# Nanobody substitutions against a bacterial carrier domain

A leucine near the start of a helix marks this site on a bacterial carrier domain-containing protein, and the starting nanobody gathers CDR1 and CDR2 around it. All structures and binding outcomes here are predicted rather than measured.

Target sequence: MDIKEKLAALEDMMELDAGTLTPETLLSDIEEWDSLSALSYVVMMKDDFGKKVTGDVVRGFKTVKDIMDTME

Starting nanobody: QVQLQESGGGLVQPGGSLRLSCAASGFIFSDALMSWVRQAPGEGREWVSAIRPDGSRSYYADSVKGRFTIARDNVKNTLYLLMDSLKSDDTAVYYCARFDLDADDGDFFSIWGQGTQVTVSS

Backbone model:
Amino acid sequence: MDIKEKLAALEDMMELDAGTLTPETLLSDIEEWDSLSALSYVVMMKDDFGKKVTGDVVRGFKTVKDIMDTME
Amino acid sequence: QVQLQESGGGLVQPGGSLRLSCAASGFIFSDALMSWVRQAPGEGREWVSAIRPDGSRSYYADSVKGRFTIARDNVKNTLYLLMDSLKSDDTAVYYCARFDLDADDGDFFSIWGQGTQVTVSS
Repeated sequence: MDIKEKLAALEDMMELDAGTLTPETLLSDIEEWDSLSALSYVVMMKDDFGKKVTGDVVRGFKTVKDIMDTME
Repeated sequence: QVQLQESGGGLVQPGGSLRLSCAASGFIFSDALMSWVRQAPGEGREWVSAIRPDGSRSYYADSVKGRFTIARDNVKNTLYLLMDSLKSDDTAVYYCARFDLDADDGDFFSIWGQGTQVTVSS
């Protein structure tokens, strides 16, 4: 996935308008980043990338870029 | 004892509808993010839908979006899945599950029900 595709996937997962997120956006500024979004992310990583993520990794995310860097 | 008990499964024709129920006990249901997960024969578990503790927001897998509706009743401690426009691909055992990042078992569901079979066949 390229950068635009990663951003679009995350915007869709959190039900945000296109162009809302940048890699530098802080997750703490996004109300829609919550336990439901975390579940959706875990499901995406398993289904689309064949990766198991740990709770520690998810709890350690600070920026949108932190999430994007795992989506490979 | 912490328990989730699913019911409402059965045999339906394509295009049919079912309502699944999940009775929860032994934990504070209104604090939990709840989910439906399904497993078809010979396949892995597939996440279907989830709903926030207060019911304010729900999420759906693309394969069921527009056809399935998740709901919860925090007074009755019951989770629901309303399934419309059922297709043969929806045939699976459906599980009610509680999401928990601390479970860290690869799926992050700390409590599972026994499952209810849904079969969509002509």

Numbering is sequential along each chain, not by an antibody scheme. Residues belong to the nanobody unless assigned to the target. The leucine, target L36, adjoins a nonpolar strip of target L39, V42 and V43, rimmed by the target's charged E15, D34, K46 and R59.

## Y59F, F99W and G106K

The modelled interaction gets stronger, and this mutant becomes the parent sequence. F59 keeps the tyrosine's contacts with target L36 and S40, while the larger W99 covers target A38 as well as L39. K106 only grazes target K52. Fuller nonpolar packing may explain the gain, but no single substitution can be credited.

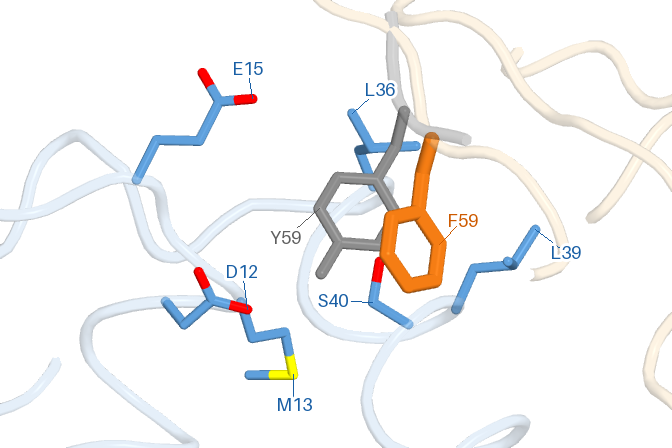
Y59F, with the old side chain gray, the new one orange, and target residues including L36, L39 and S40 blue. These views use one predicted model apiece and draw its polar contacts as dashes; the description keeps to bonds found in a majority of the models.

## F59Y, W99Y and L101F

This set is computed to be strongly unfavorable and is dropped. In the parent sequence, W99 covers target A38 and L39, and L101 lies against target G55 and V58. The mutant cannot be placed reliably, so buried hydroxyls or crowding by F101 are only possible causes.

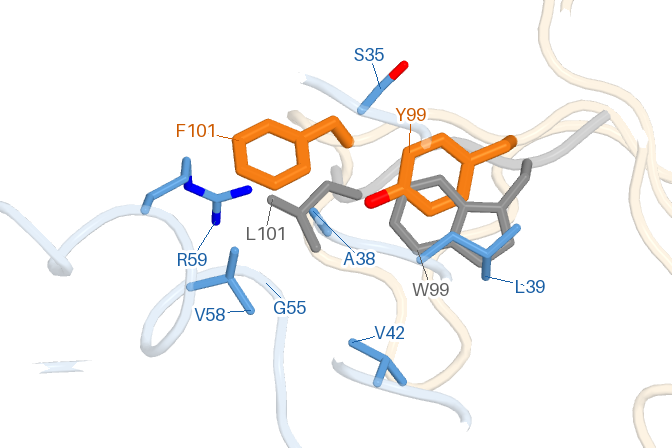
L101F and W99Y near target A38, L39, G55 and V58.

## W99M and D107Q

The pair is expected to reduce affinity greatly, and the parent sequence stands. It removes both the ring over target A38 and L39 and the charge that pairs with target K46. No dependable binding geometry emerges to show which loss matters.

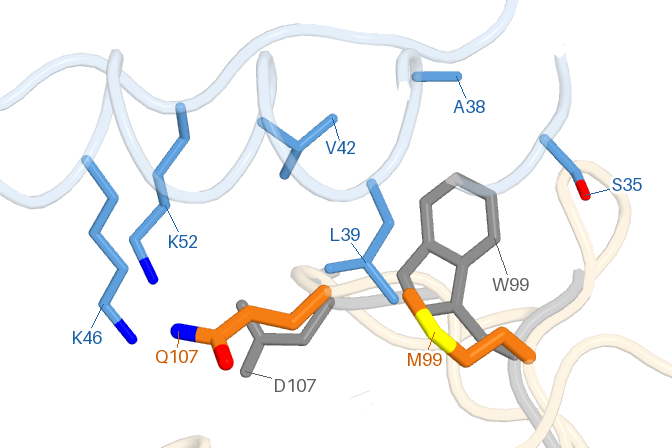
W99M and D107Q, overlaid on the parent pose, near target A38, L39 and K46.

## F59M

This substitution is computed to be favorable and enters the parent sequence. Methionine touches target L36 and S40, just as phenylalanine does. Its flexible chain may settle more easily there, but the contacts do not explain the gain.

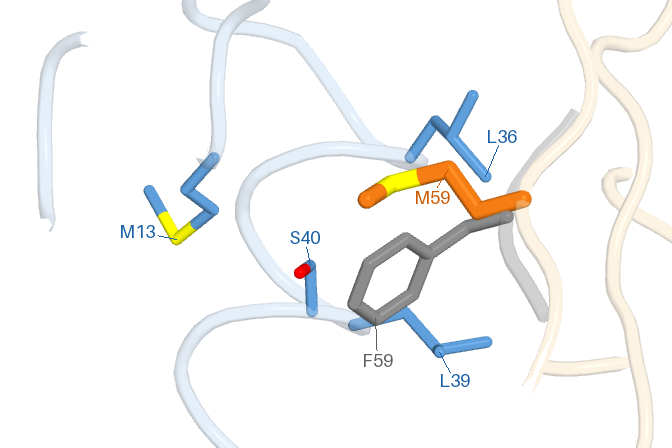
F59M beside target M13, L36, L39 and S40.

## M59F, D102W and F108L

The modelled interaction gets much weaker, so none is kept. In the parent sequence, D102 forms a salt bridge with target R59, and F108 rests on target V42, T54 and G55. Tryptophan cannot supply that charge and leucine offers less surface, though the mutant's placement is too uncertain to interpret.

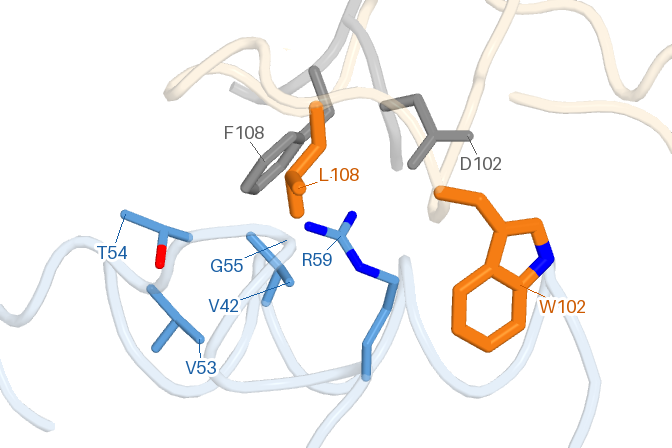
F108L and D102W near target V42, T54, G55 and R59.

## D102W and F108L

With M59 retained, the pair is still computed to be strongly unfavorable and is discarded. W102 leans on target R59 where aspartate forms a salt bridge, and L108 reaches only target V42. Packing against the arginine seems a poor replacement for charge pairing, although the smaller L108 may also contribute.

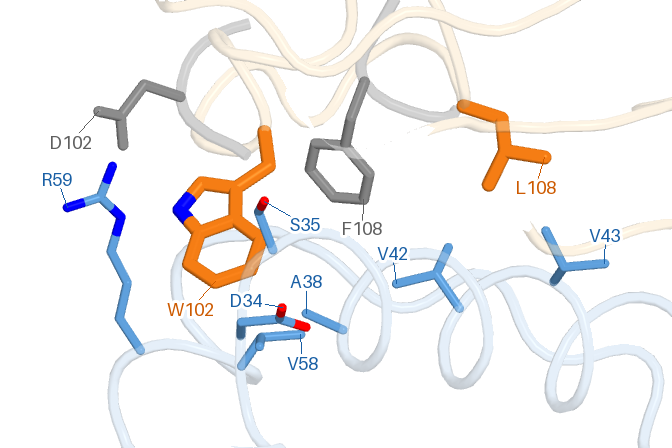
F108L and D102W among target A38, V42, V58 and R59.

## L101I and K106R

Predicted affinity is essentially unchanged, and the parent sequence stays. I101 preserves packing with target G55 and V58 but loses the backbone hydrogen bond to target R59. R106 gives up lysine's faint contact with target K52. New packing elsewhere, on target L39, V53 and T54, may offset these losses.

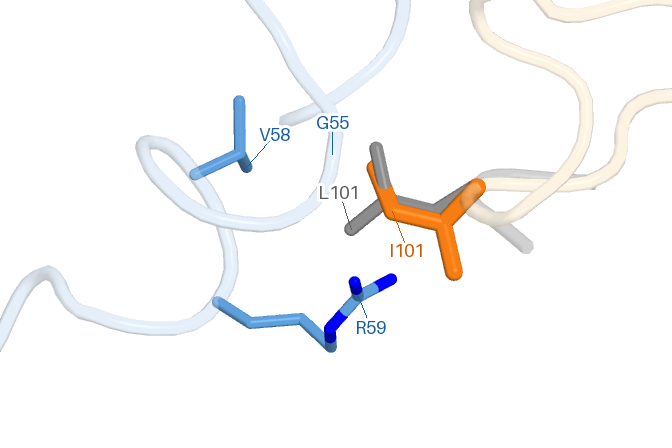
L101I beside target G55, V58 and R59.

## W99F

The substitution is computed to be about neutral, so W99 remains. Phenylalanine covers the same target A38 and L39, suggesting that the smaller ring suffices. Elsewhere, F109 gains contact with target L39, while L101 loses its backbone hydrogen bond to target R59.

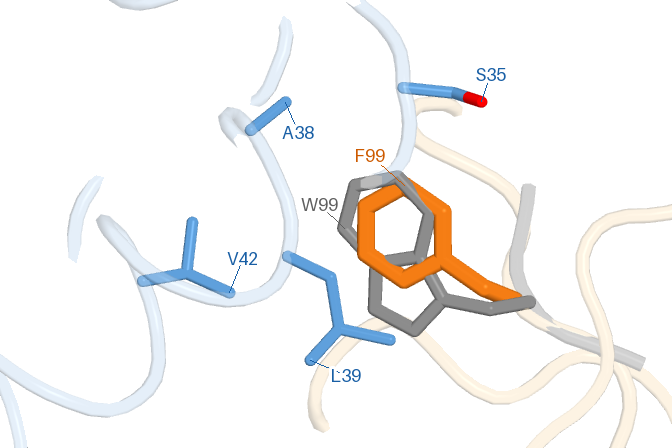
W99F over target S35, A38, L39 and V42.

## M59F, W99F and F108L

Together these are expected to reduce affinity and are not carried forward. Positions 59 and 99 keep their partners, but L108 holds only target V42, losing target T54 and G55. Since W99F alone is neutral, M59F and F108L are the likelier causes.

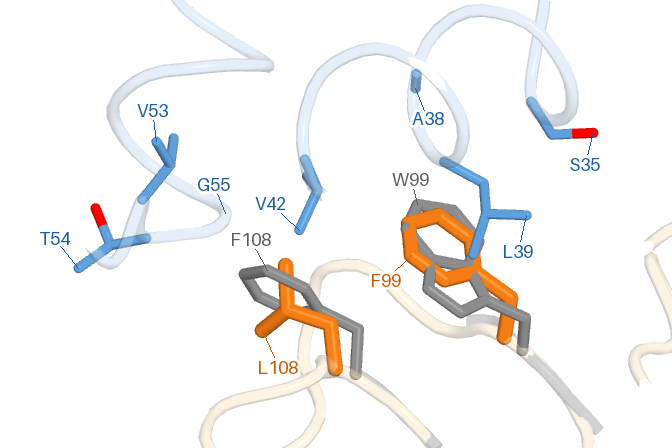
W99F and F108L near target A38, L39, V42 and T54.

## R52F, P53S and D107E

A much weaker modelled interaction leaves the parent sequence in place. There, R52 pairs with target D34 and lies along target L36, P53 brushes target S35, and D107 pairs with target K46 and K52. Phenylalanine cannot form a salt bridge, whereas glutamate retains its charge. R52F is therefore a plausible cause, but there is no trustworthy pose to check.

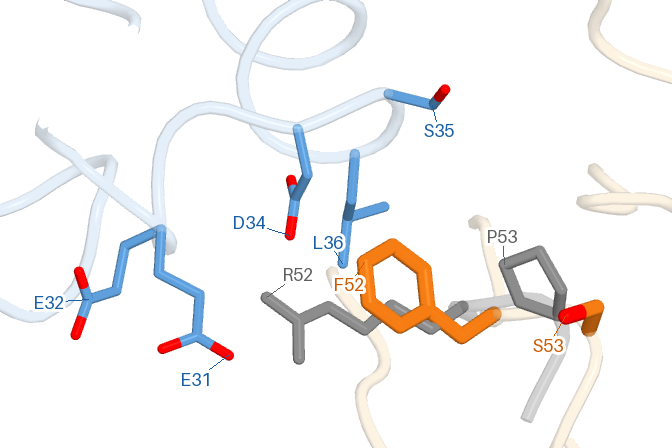
R52F and P53S near target D34, S35 and L36.

## F108L

Alone, this substitution is computed to be unfavorable, and the parent sequence keeps F108. Leucine still touches target V42, T54 and G55, but D102 loses its salt bridge to target R59, and M59 and L101 each lose some packing. The cost may thus be indirect. It is also milder than with D102W added, which supports keeping D102.

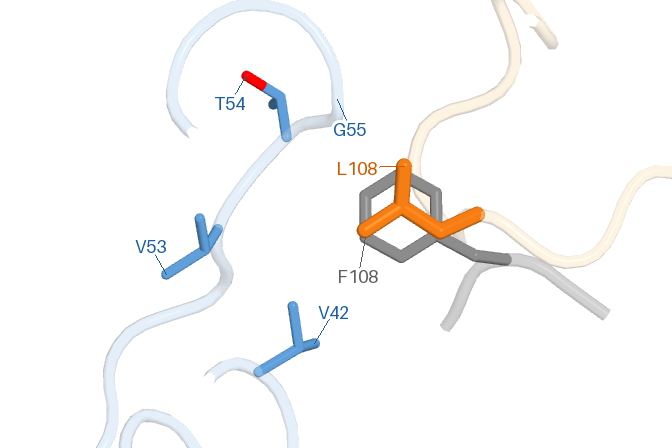
F108L against target V42, V53, T54 and G55.

## L33A, G55S and W99F

These are expected to reduce affinity sharply and are set aside. L33 sits against target S35, L36 and L39, whereas alanine scarcely reaches target S35. Nanobody position 55 has no stable contact before or after, and F99 shifts from target A38 to S35 while keeping target L39. Lost nonpolar bulk at position 33 is a likely explanation, though it is not isolated.

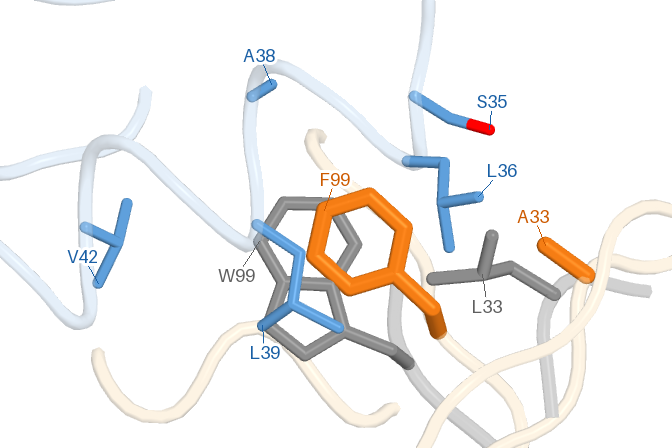
W99F and L33A near target S35, L36, A38 and L39.

## M59F, W99F and F109A

The modelled interaction gets stronger, giving a new parent sequence. F59 adds target L39 and V43 to methionine's contacts with target L36 and S40, and F99 still covers target A38 and L39. Framework R45 gains a backbone hydrogen bond to target K46.

Position 109 has no persistent target contact in either form. Because methionine is favored at 59 in the earlier background and W99F alone is neutral, removing the F109 ring may help indirectly, by letting the nanobody seat differently.

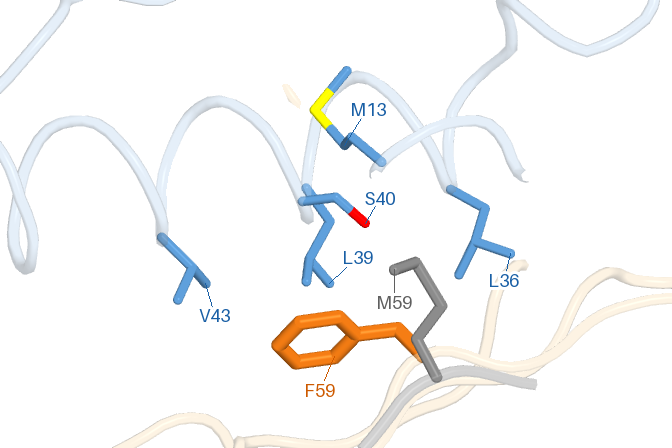
M59F among target L36, L39, S40 and V43.

## L33I, R52K and D104I

This combination is computed to be highly unfavorable and is not adopted. Isoleucine, branched closer to the backbone, only skims target S35 and L36, where L33 packs. K52 preserves the salt bridge to target D34. I104 trades a hydrogen bond to the target G55 backbone for contact with target V42. D105 takes over that bond and pairs with target R59, but approaches the like-charged target D56. Looser packing and a rearranged CDR3 may both contribute.

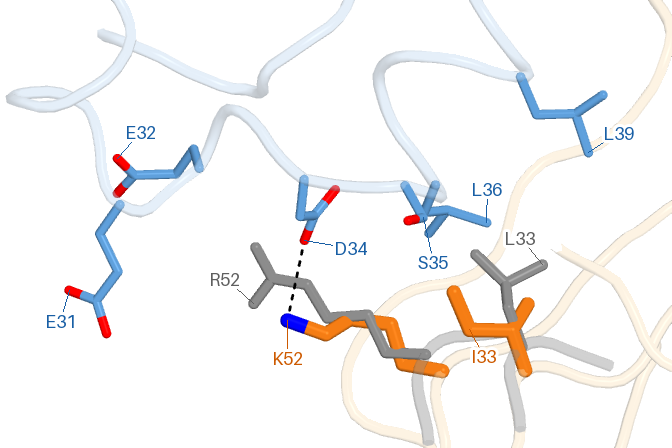
R52K and L33I near target D34, S35 and L36.

## R57P and F59L

The pair is expected to reduce affinity severely, and the parent sequence holds. R57 pairs with target E15, hydrogen bonds to the target M14 backbone and touches target L36. Proline has neither the charge nor the reach, and leucine is smaller than the F59 ring. These remain inferences, since the mutant has no reliable docking position.

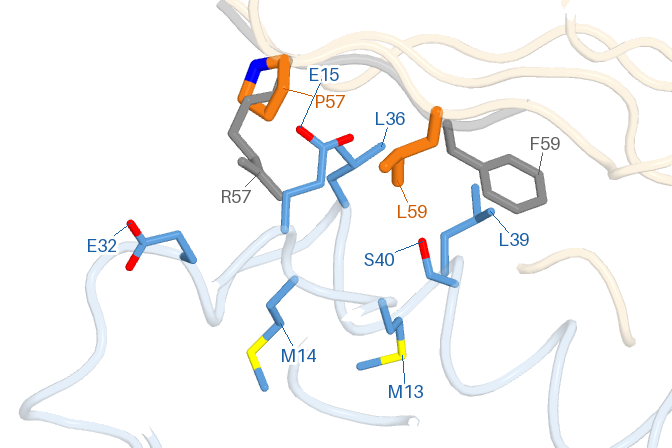
F59L and R57P, overlaid on the parent pose, near target M14, E15, L36 and L39.

## F59V, L101W and D102Q

Here the modelled interaction gets far weaker, and nothing is carried forward. The short V59 retains target L36 but loses target L39, S40 and V43. Neutral Q102 lets go of target R59, while W101 reaches no more partners than leucine. Lost packing and lost charge pairing could each account for the decline.

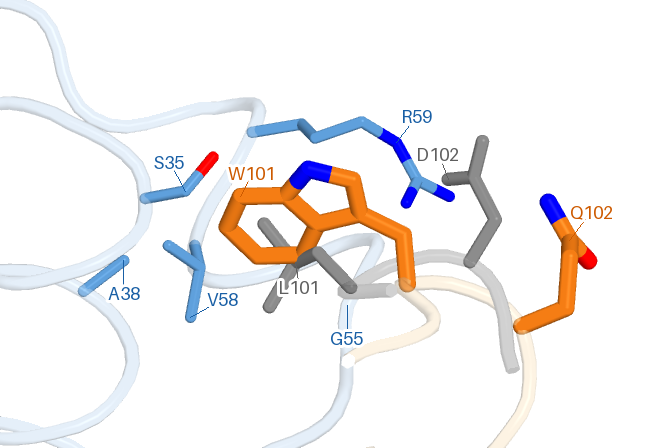
L101W and D102Q near target A38, G55, V58 and R59.

## R57K and F59M

This mutant is computed to be strongly unfavorable and is dropped. K57 keeps the salt bridge to target E15 but lacks arginine's hydrogen bond to the target M14 backbone. M59 misses target L39 and V43, and D104 loses its bond to target G55. Charge alone may not suffice at 57, or this background may prefer a ring at 59.

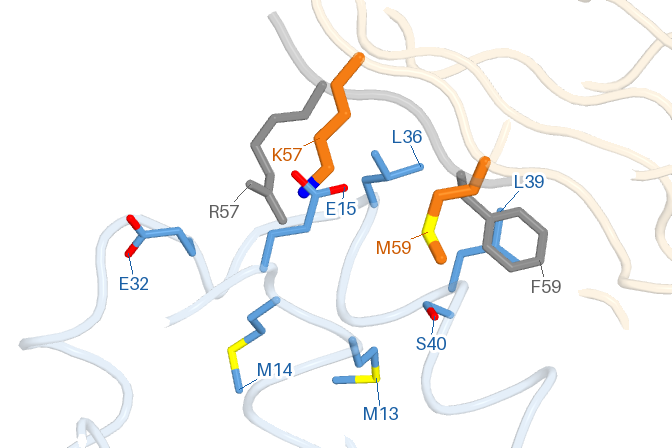
R57K and F59M near target M14, E15, L36 and L39.

## I28T and F108L

The pair is expected to enhance affinity and joins the parent sequence. Position 28 makes no lasting target contact either way. L108 keeps target V42 and releases target T54, which D104 now touches while also hydrogen bonding to the target D56 backbone. L101 gains contact with target R59. F108L alone is unfavorable in an earlier parent sequence, so the gain may reflect I28T or a CDR3 that settles differently with A109.

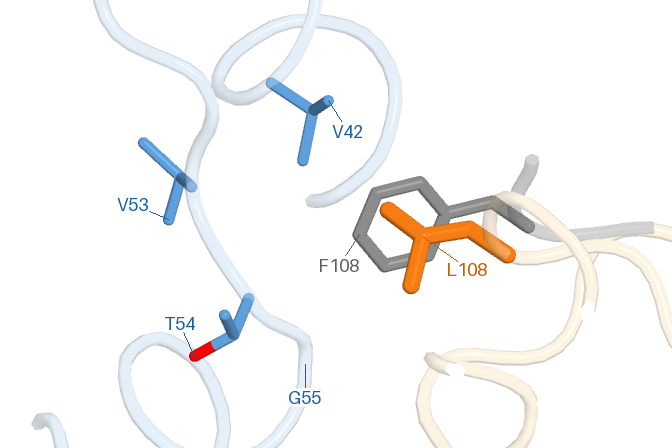
F108L beside target V42, V53, T54 and G55.

## The design with I28T, Y59F, G106K, F108L and F109A

This is the best design overall, with a modelled interaction far stronger than the starting nanobody's.

Final sequence: QVQLQESGGGLVQPGGSLRLSCAASGFTFSDALMSWVRQAPGEGREWVSAIRPDGSRSFYADSVKGRFTIARDNVKNTLYLLMDSLKSDDTAVYYCARFDLDADDKDLASIWGQGTQVTVSS

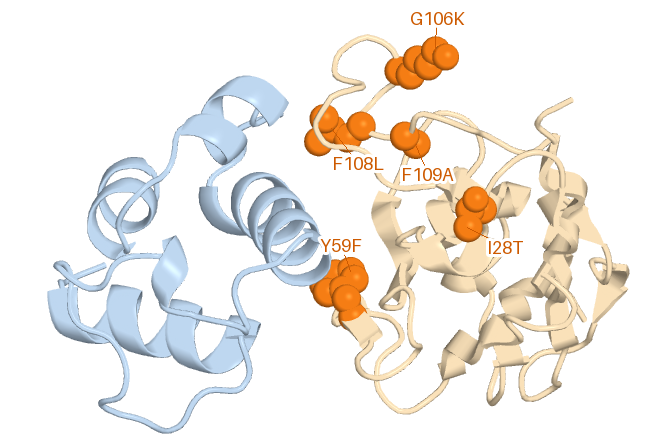
The whole complex, with the target pale blue, the nanobody pale orange, and side chains that differ from the start as orange spheres.

## What this target wants

The predictions favor nonpolar cover over the target helix from S35 to V43: leucine at 33, the framework's W47, and phenylalanine or tryptophan at 99. Position 59 suits methionine or phenylalanine depending on its background, with the ring reaching furthest in designs carrying A109. An aliphatic residue at 101 fits against target G55 and V58, and a hydrophobic one at 108 meets target V42, its preferred size apparently depending on context.

Around the rim, they favor complementary charges: R52 for target D34, R57 for target E15, D102 for target R59, and D107 for target K46 or K52, with D104 hydrogen bonding to the target backbone. They disfavor mutants that remove these charges, shrink 33 to alanine or 59 to valine or leucine, or put an aromatic ring at 101. Most of these warnings come from combined substitutions, so the blame on any one position is provisional.